# Fitting a nanobody to an alpha fucosidase A-like domain

An arginine on a loop of the target meets a glutamate, an aspartate and a serine from the starting nanobody. It belongs to a site made of loops, short strands and a little helix, on an alpha fucosidase A-like C-terminal domain-containing protein from Microbacteriaceae. All structures and outcomes here are computed predictions, and real binding may differ.

Target sequence: MLLGSDDETLTVLPALPSVWARGAVTGLRARGGLVVDRLEWSPGRASLTVRRVPGAEWLVPADGTRLRTPRDAVPRVDGREVSGGLAIGTEPVRVDVEWRD

Starting nanobody: QVQLVESGGGLVQAGGSLRLSCAASGRTFSSFGMGWFRQAQGKEREFVATIYWSGGRTYYTNSVKGRFTISRDDATNTVYLQMNSLKPEDTAIYYCAAATAIPLDEYDDASWYNYWGQGTQVTVSS

Residues are numbered sequentially along each chain, with no antibody numbering scheme, which makes that arginine Arg80. Each design is made from and compared with the template, meaning the best design so far. The first template is the starting nanobody.

## The Arg80 patch and the helix

The binder's Trp112, in CDR3, rests against Val77, Arg80 and Val82 of the target. What happens when W112L puts a smaller hydrophobic side chain there?

Prediction: The design ranks worse, and the template keeps Trp112. The leucine variant cannot be placed reliably on the target, so its contacts are unknown. Leucine may be too small to span both valines and the arginine.

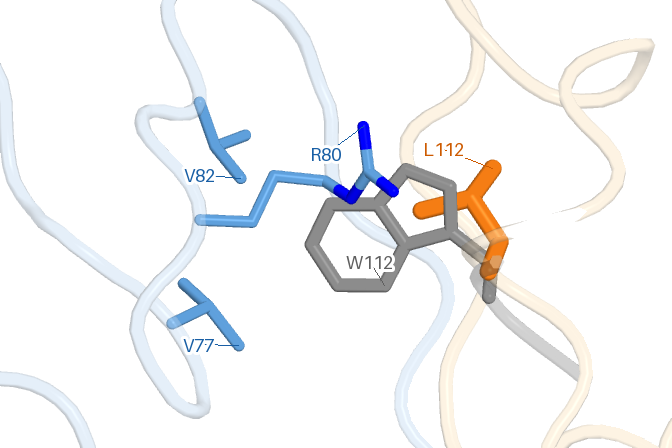
W112L beside target Val77, Arg80 and Val82, with the old side chain in gray, the new one in orange and the target's residues in blue. The close-ups each come from a single predicted structure, whose polar contacts are dashed; a bond that most other predictions lack is treated as absent in the text.

Ser54, in the binder's CDR2, only grazes Glu57 and Trp58 on the target's helix. Does it matter if S54D adds a negative charge?

Prediction: The ranking hardly moves, so Ser54 stays. The aspartate is just as peripheral, which probably explains why its charge is tolerated near a glutamate. Elsewhere, binder Arg57 gains a hydrogen bond to the backbone of target Pro61, without evident benefit.

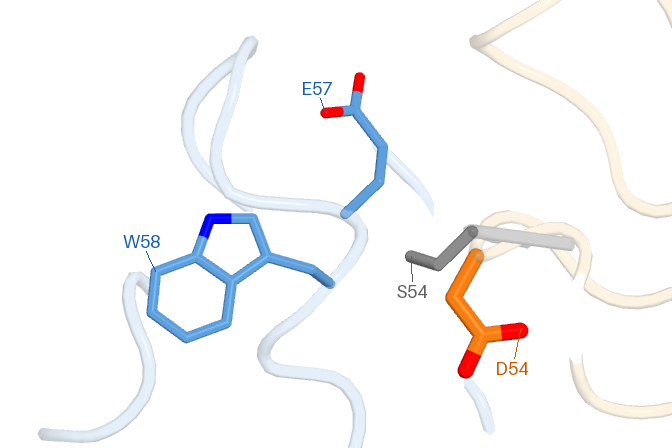
S54D near target Glu57 and Trp58.

W112Y exchanges one aromatic side chain for another where the binder's tryptophan covers target Val77, Arg80 and Val82. How does tyrosine compare?

Prediction: It ranks far worse and is dropped. No dependable bound structure emerges. Tyrosine has a narrower ring system and might push its polar hydroxyl against the valines, so being aromatic appears insufficient here.

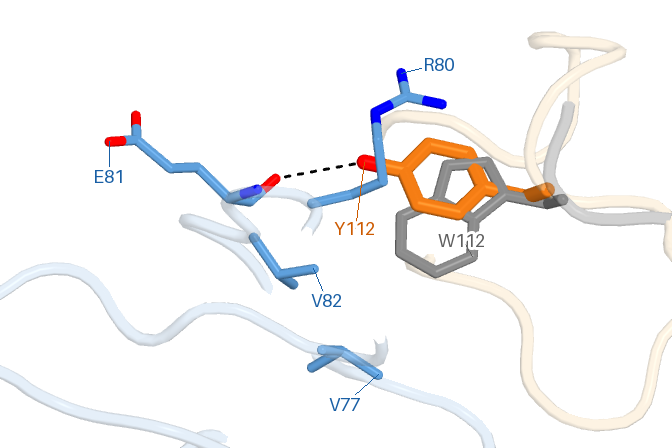
W112Y with target Val77, Arg80, Glu81 and Val82.

## Around the target's central strand

In CDR2, the binder's Trp53 lies against target Glu57 on the helix and Ala87 and Gly89 on the strand running through the site. What does W53L do?

Prediction: The mutation is predicted to impair binding and is not kept. The new arrangement is uncertain. Alanine and glycine offer little side chain, so they probably present a shallow surface that a broad, flat ring covers better than leucine can.

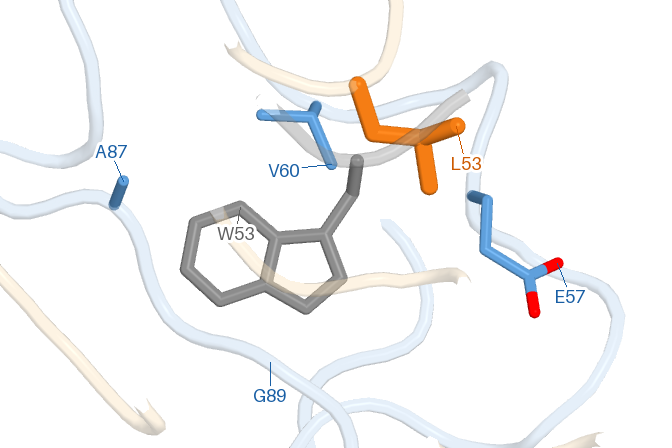
W53L facing target Glu57, Val60, Ala87 and Gly89.

The binder's Arg27, in CDR1, forms a salt bridge with target Glu91, while its Ile102, in CDR3, bonds backbone to backbone with target Ala87. How do R27L and I102T fare together?

Prediction: The pair ranks worse, and neither mutation is retained. There is no trustworthy model of the complex to inspect. Leucine cannot form the salt bridge, and threonine makes position 102 more polar, but either change or both could be responsible.

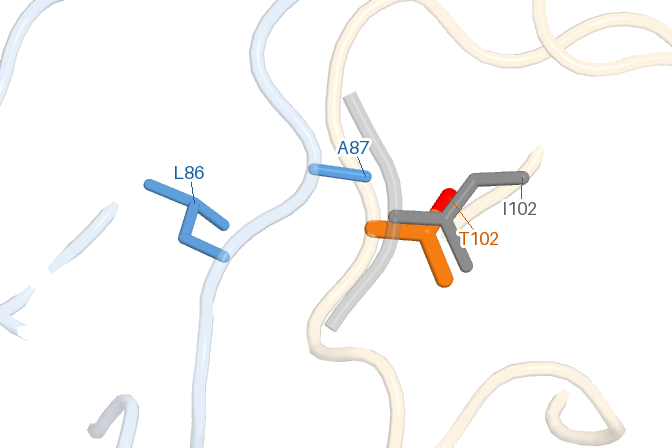
I102T beside target Leu86 and Ala87.

W53V places a compact, branched residue where the binder's tryptophan meets target Glu57, Ala87 and Gly89. Does this shape suit the surface?

Prediction: Valine ranks worse, leaving Trp53 in place. Its contacts cannot be read with confidence. Together with the leucine result, this suggests that a hydrophobic residue here also needs enough breadth to reach from helix to strand.

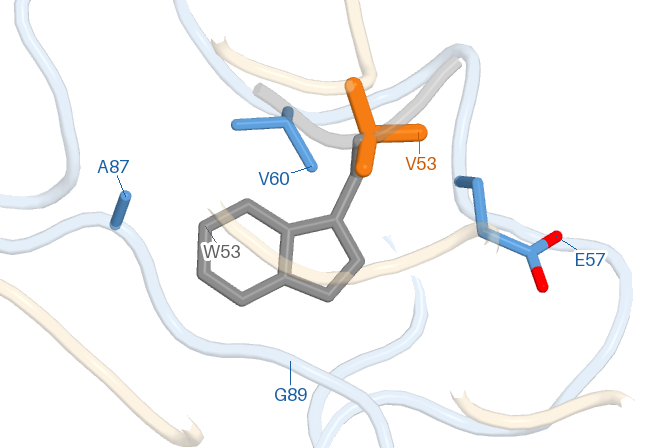
W53V with target Glu57, Val60, Ala87 and Gly89.

Ser31, in the binder's CDR1, makes a hydrogen bond to target Thr90. What follows from S31I, which brings a larger, nonpolar side chain?

Prediction: This change is predicted to impair binding severely, so serine remains. The binder's placement becomes unreliable. Isoleucine lacks the hydroxyl and may also crowd the target's loop, and this design cannot distinguish those explanations.

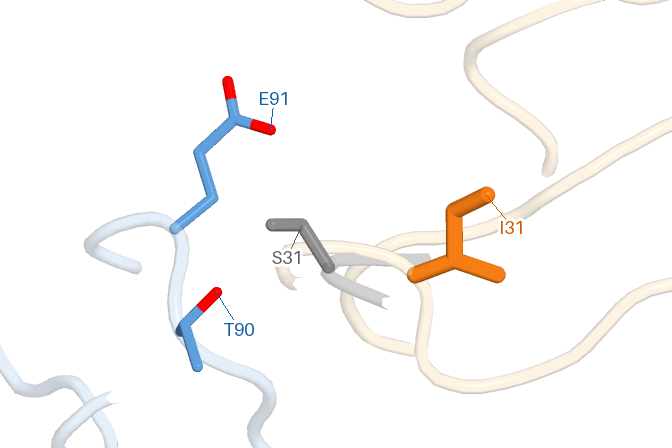
S31I next to target Thr90 and Glu91.

The binder's Pro103 sits against target Val82 and Leu86, between CDR3 residues that hydrogen bond to the target's backbone. What is the effect of P103T?

Prediction: The design ranks worse and is set aside. With no clear bound arrangement, the reason can only be inferred. Proline supplies a nonpolar ring and restricts the backbone, which may keep its neighbours aligned for their hydrogen bonds.

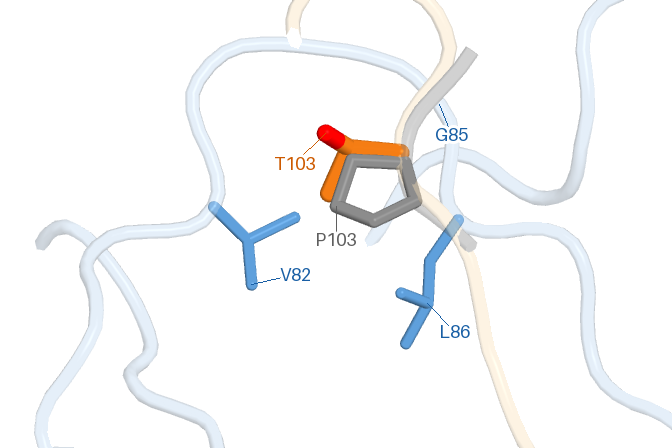
P103T among target Val82, Gly85 and Leu86.

## CDR3 and the neighbouring loops

Methionine is long, flexible and hydrophobic. How does W112M handle the patch of target Val77, Arg80 and Val82 that the binder's tryptophan occupies?

Prediction: Binding is predicted to be impaired, and the template is unchanged. The modelled complex is too uncertain to show contacts. A flexible chain probably cannot reproduce the wide, rigid face of tryptophan.

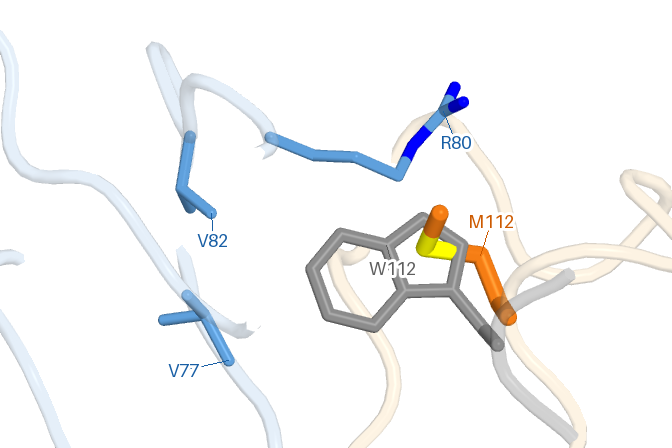
W112M beside target Val77, Arg80 and Val82.

The binder's Ile102 engages target Ala87 through a hydrogen bond between their backbones. Does the side chain make a difference when I102Y is made alone?

Prediction: The design ranks better, and Tyr102 enters the template. It keeps the backbone bond and now also presses against Ala87. Elsewhere, binder Tyr52 gains contact with target Val60, while binder Ala101 loses contact with target Leu86. The likely benefit is that a ring can lie over the small alanine, adding packing to an existing hydrogen bond.

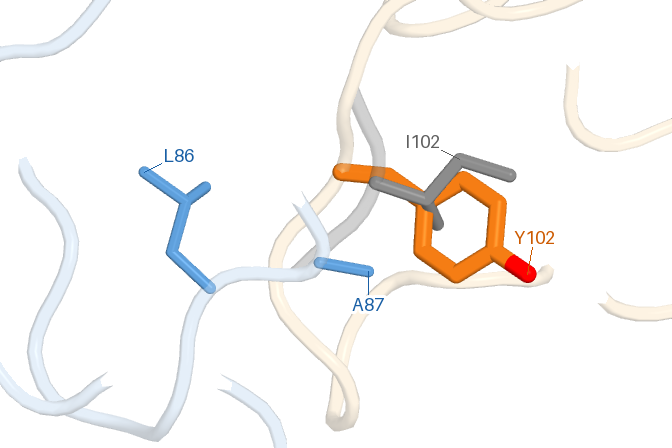
I102Y alongside target Leu86 and Ala87.

In this template, the binder's CDR1 residue Ser30 makes only glancing contact with target Glu57. What comes of S30T, which keeps the hydroxyl and adds a methyl group?

Prediction: The two designs rank about level, and Ser30 is retained. Thr30 forms a hydrogen bond to Glu57, as serine does in the starting model. Such a bond may be worth little if water can satisfy both partners equally well.

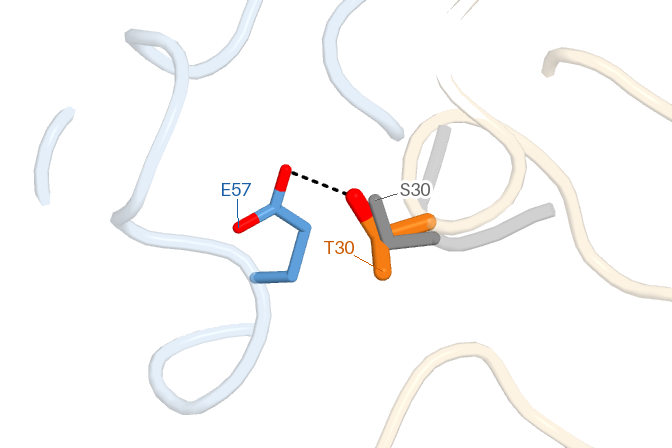
S30T near target Glu57.

With Tyr102 now in the binder, W112Y again replaces the tryptophan lying on target Val77, Arg80 and Val82. How does it fare in this setting?

Prediction: It ranks far worse, so Trp112 stays. Again the binder has no reliable placement. The added packing at target Ala87 apparently does not make up for disturbing this patch.

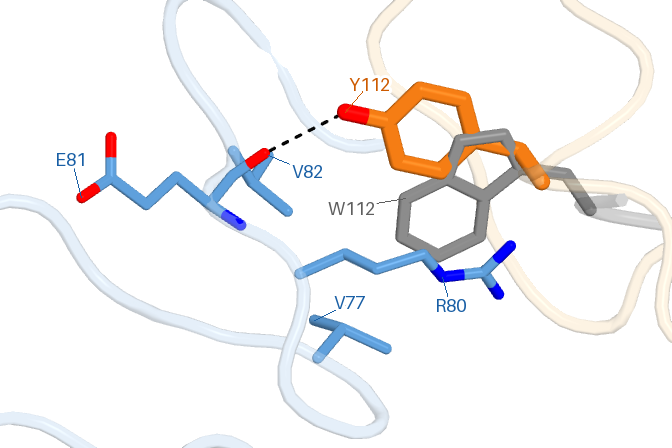
W112Y against target Val77, Arg80, Glu81 and Val82.

Binder Ser111 hydrogen bonds to target Arg80, and the adjacent Trp112 covers that arginine along with target Val77 and Val82. What if S111I and W112A together shift hydrophobic bulk one position along CDR3?

Prediction: The combination is predicted to impair binding greatly and is discarded. Its contacts are unresolved. Losing the tryptophan is a plausible cause, given the other mutations at 112, but a cost from Ile111 cannot be excluded.

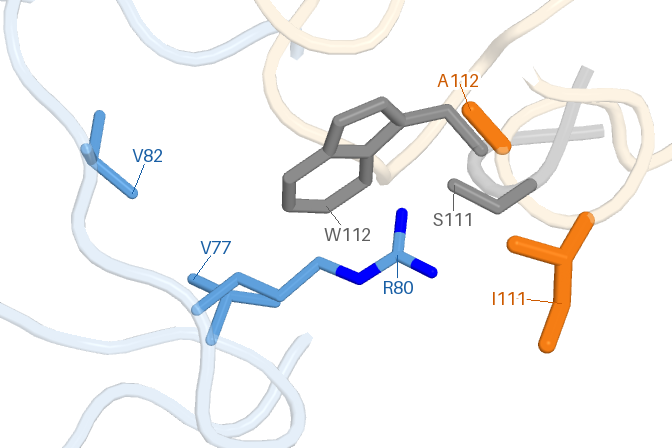
S111I and W112A with target Val77, Arg80 and Val82.

The binder's Leu104, in CDR3, touches target Asp63 and Gly64 and shares a backbone hydrogen bond with target Gly85. Does L104I, which only moves a branch of the side chain, change anything?

Prediction: The mutation is predicted to improve binding, and Ile104 joins Tyr102 in the template. The Gly85 bond persists, and the side chain now meets target Ala62 and Asp63. Binder Tyr52 gains a hydrogen bond to the Ala62 backbone, while binder Ser54 and Ala101 come to rest on target Trp58 and Val93, respectively. The gain may therefore come from a small settling of the whole interface.

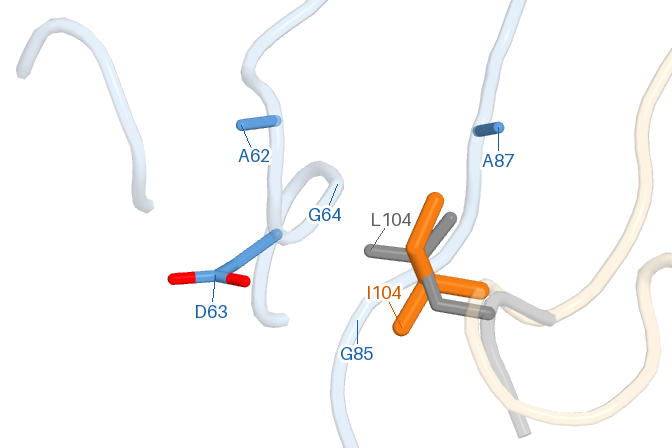
L104I among target Ala62, Asp63, Gly64, Gly85 and Ala87.

Arg57, in the binder's CDR2, leans on target Ala62 in the current template. What happens when R57K offers the same charge on a different side chain?

Prediction: The ranking is essentially unchanged, and arginine is kept. Lysine touches Ala62 as well, suggesting that this contact does not depend on arginine's particular head group.

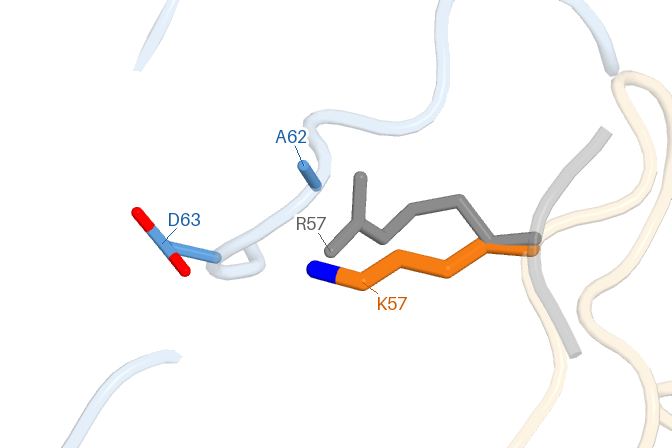
R57K beside target Ala62 and Asp63.

Binder Ile104 contacts target Ala62 and Asp63 while bonding to the Gly85 backbone. How does the site respond to the larger ring of I104F?

Prediction: Phenylalanine ranks about the same, so Ile104 remains. Phe104 preserves the backbone bond and lies against Asp63 and Gly85. The position seems to accept quite different hydrophobic shapes, and the contacts do not clearly explain why leucine suits it less well.

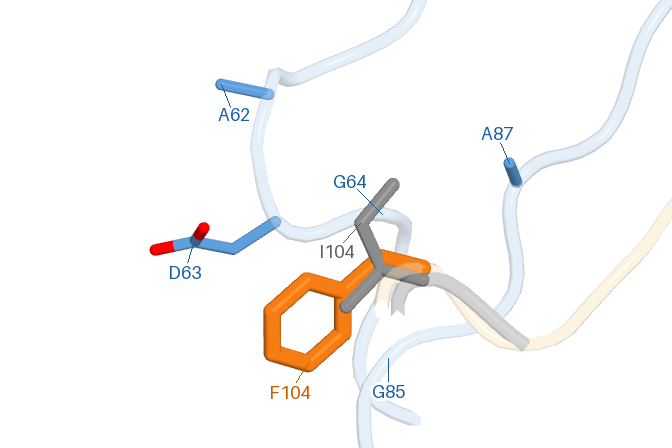
I104F with target Ala62, Asp63, Gly64, Gly85 and Ala87.

## The surface around Asp78 and Arg80

S111Y replaces the binder serine that hydrogen bonds to target Arg80, leaving Trp112 untouched. What does a much longer hydroxyl-bearing side chain do here?

Prediction: Binding is expected to stay much as it is, and the template keeps Ser111. The tyrosine lies along Arg80 and hydrogen bonds to the backbone of target Asp78. These contacts may simply offset the lost bond to Arg80.

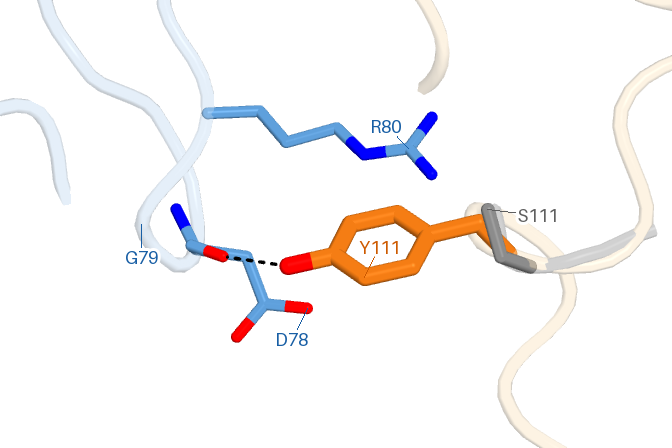
S111Y near target Asp78, Gly79 and Arg80.

The template now carries both Tyr102 and Ile104, with Trp112 still against target Val77, Arg80 and Val82. What does W112Y give on this background?

Prediction: Once more it ranks far worse and is rejected, with no credible bound structure. The same outcome on three templates points to a local mismatch between tyrosine and this patch.

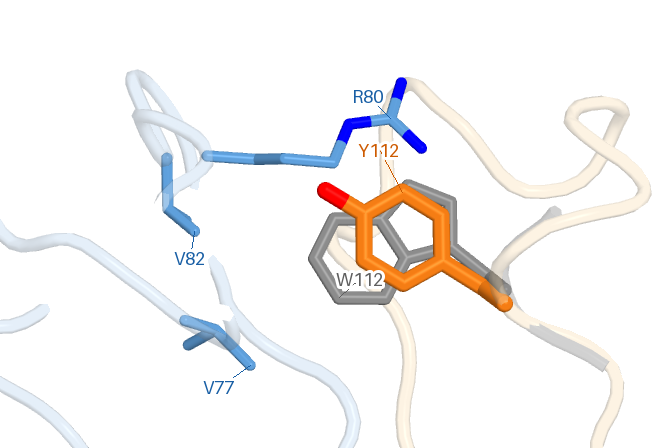
W112Y facing target Val77, Arg80 and Val82.

In CDR3, binder Thr100 touches target Glu91 and makes a backbone hydrogen bond with target Gly89, while binder Ala101 touches target Val93. What results when T100R and A101Y enlarge both side chains?

Prediction: The design ranks better and becomes the template. Arg100 stays against Glu91 but loses the Gly89 bond, and no salt bridge is modelled for it. Tyr101 spreads over target Val77, Asp78, Pro92 and Val93 and hydrogen bonds to Asp78. Binder Ile104 also gains packing with target Gly85, while binder Trp112 loses contact with target Val82. Tyrosine plausibly fills space that alanine leaves empty, but neither mutation is tested alone, so the credit belongs to the pair.

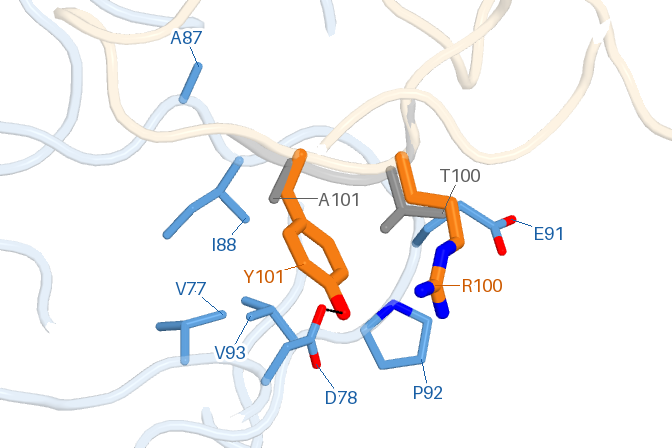
T100R and A101Y with target Val77, Asp78, Glu91, Pro92 and Val93 among the residues drawn.

## The whole interface

The best design overall carries T100R, A101Y, I102Y and L104I, all in CDR3. It ranks far better than the starting nanobody, and its interface is predicted with confidence.

Final nanobody: QVQLVESGGGLVQAGGSLRLSCAASGRTFSSFGMGWFRQAQGKEREFVATIYWSGGRTYYTNSVKGRFTISRDDATNTVYLQMNSLKPEDTAIYYCAAARYYPIDEYDDASWYNYWGQGTQVTVSS

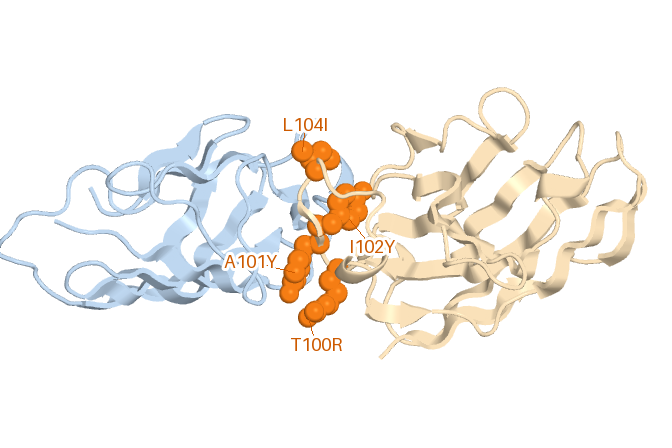
The final complex, with the target in pale blue, the binder in pale orange and the side chains changed by T100R, A101Y, I102Y and L104I as orange spheres.

The predictions favor a binder whose CDR3 pairs its backbone with target Gly85 and Ala87 and covers the surrounding surface with side chains. That means tyrosine at binder position 102, proline at 103, and isoleucine or phenylalanine at 104. Arg100 and Tyr101 are favored as a pair, with the tyrosine reaching target Asp78.

On either side of this stretch, the predictions favor broad tryptophan rings: binder Trp53 over target Ala87 and Gly89, and binder Trp112 over target Val77 and Arg80. A small polar residue appears to suit binder position 31, opposite target Thr90. The final model also retains salt bridges from binder Glu106 and Asp109 to target Arg80, and from binder Arg27 to target Glu91, although none is tested in isolation.

Binder positions 30, 54, 57 and 111 tolerate the single mutations tried, with no predicted gain. The changes to avoid, by these predictions, are smaller aliphatic residues at 53, isoleucine at 31, threonine at 103, the combination of R27L and I102T, and every tested replacement of Trp112, with tyrosine the most damaging of those made alone.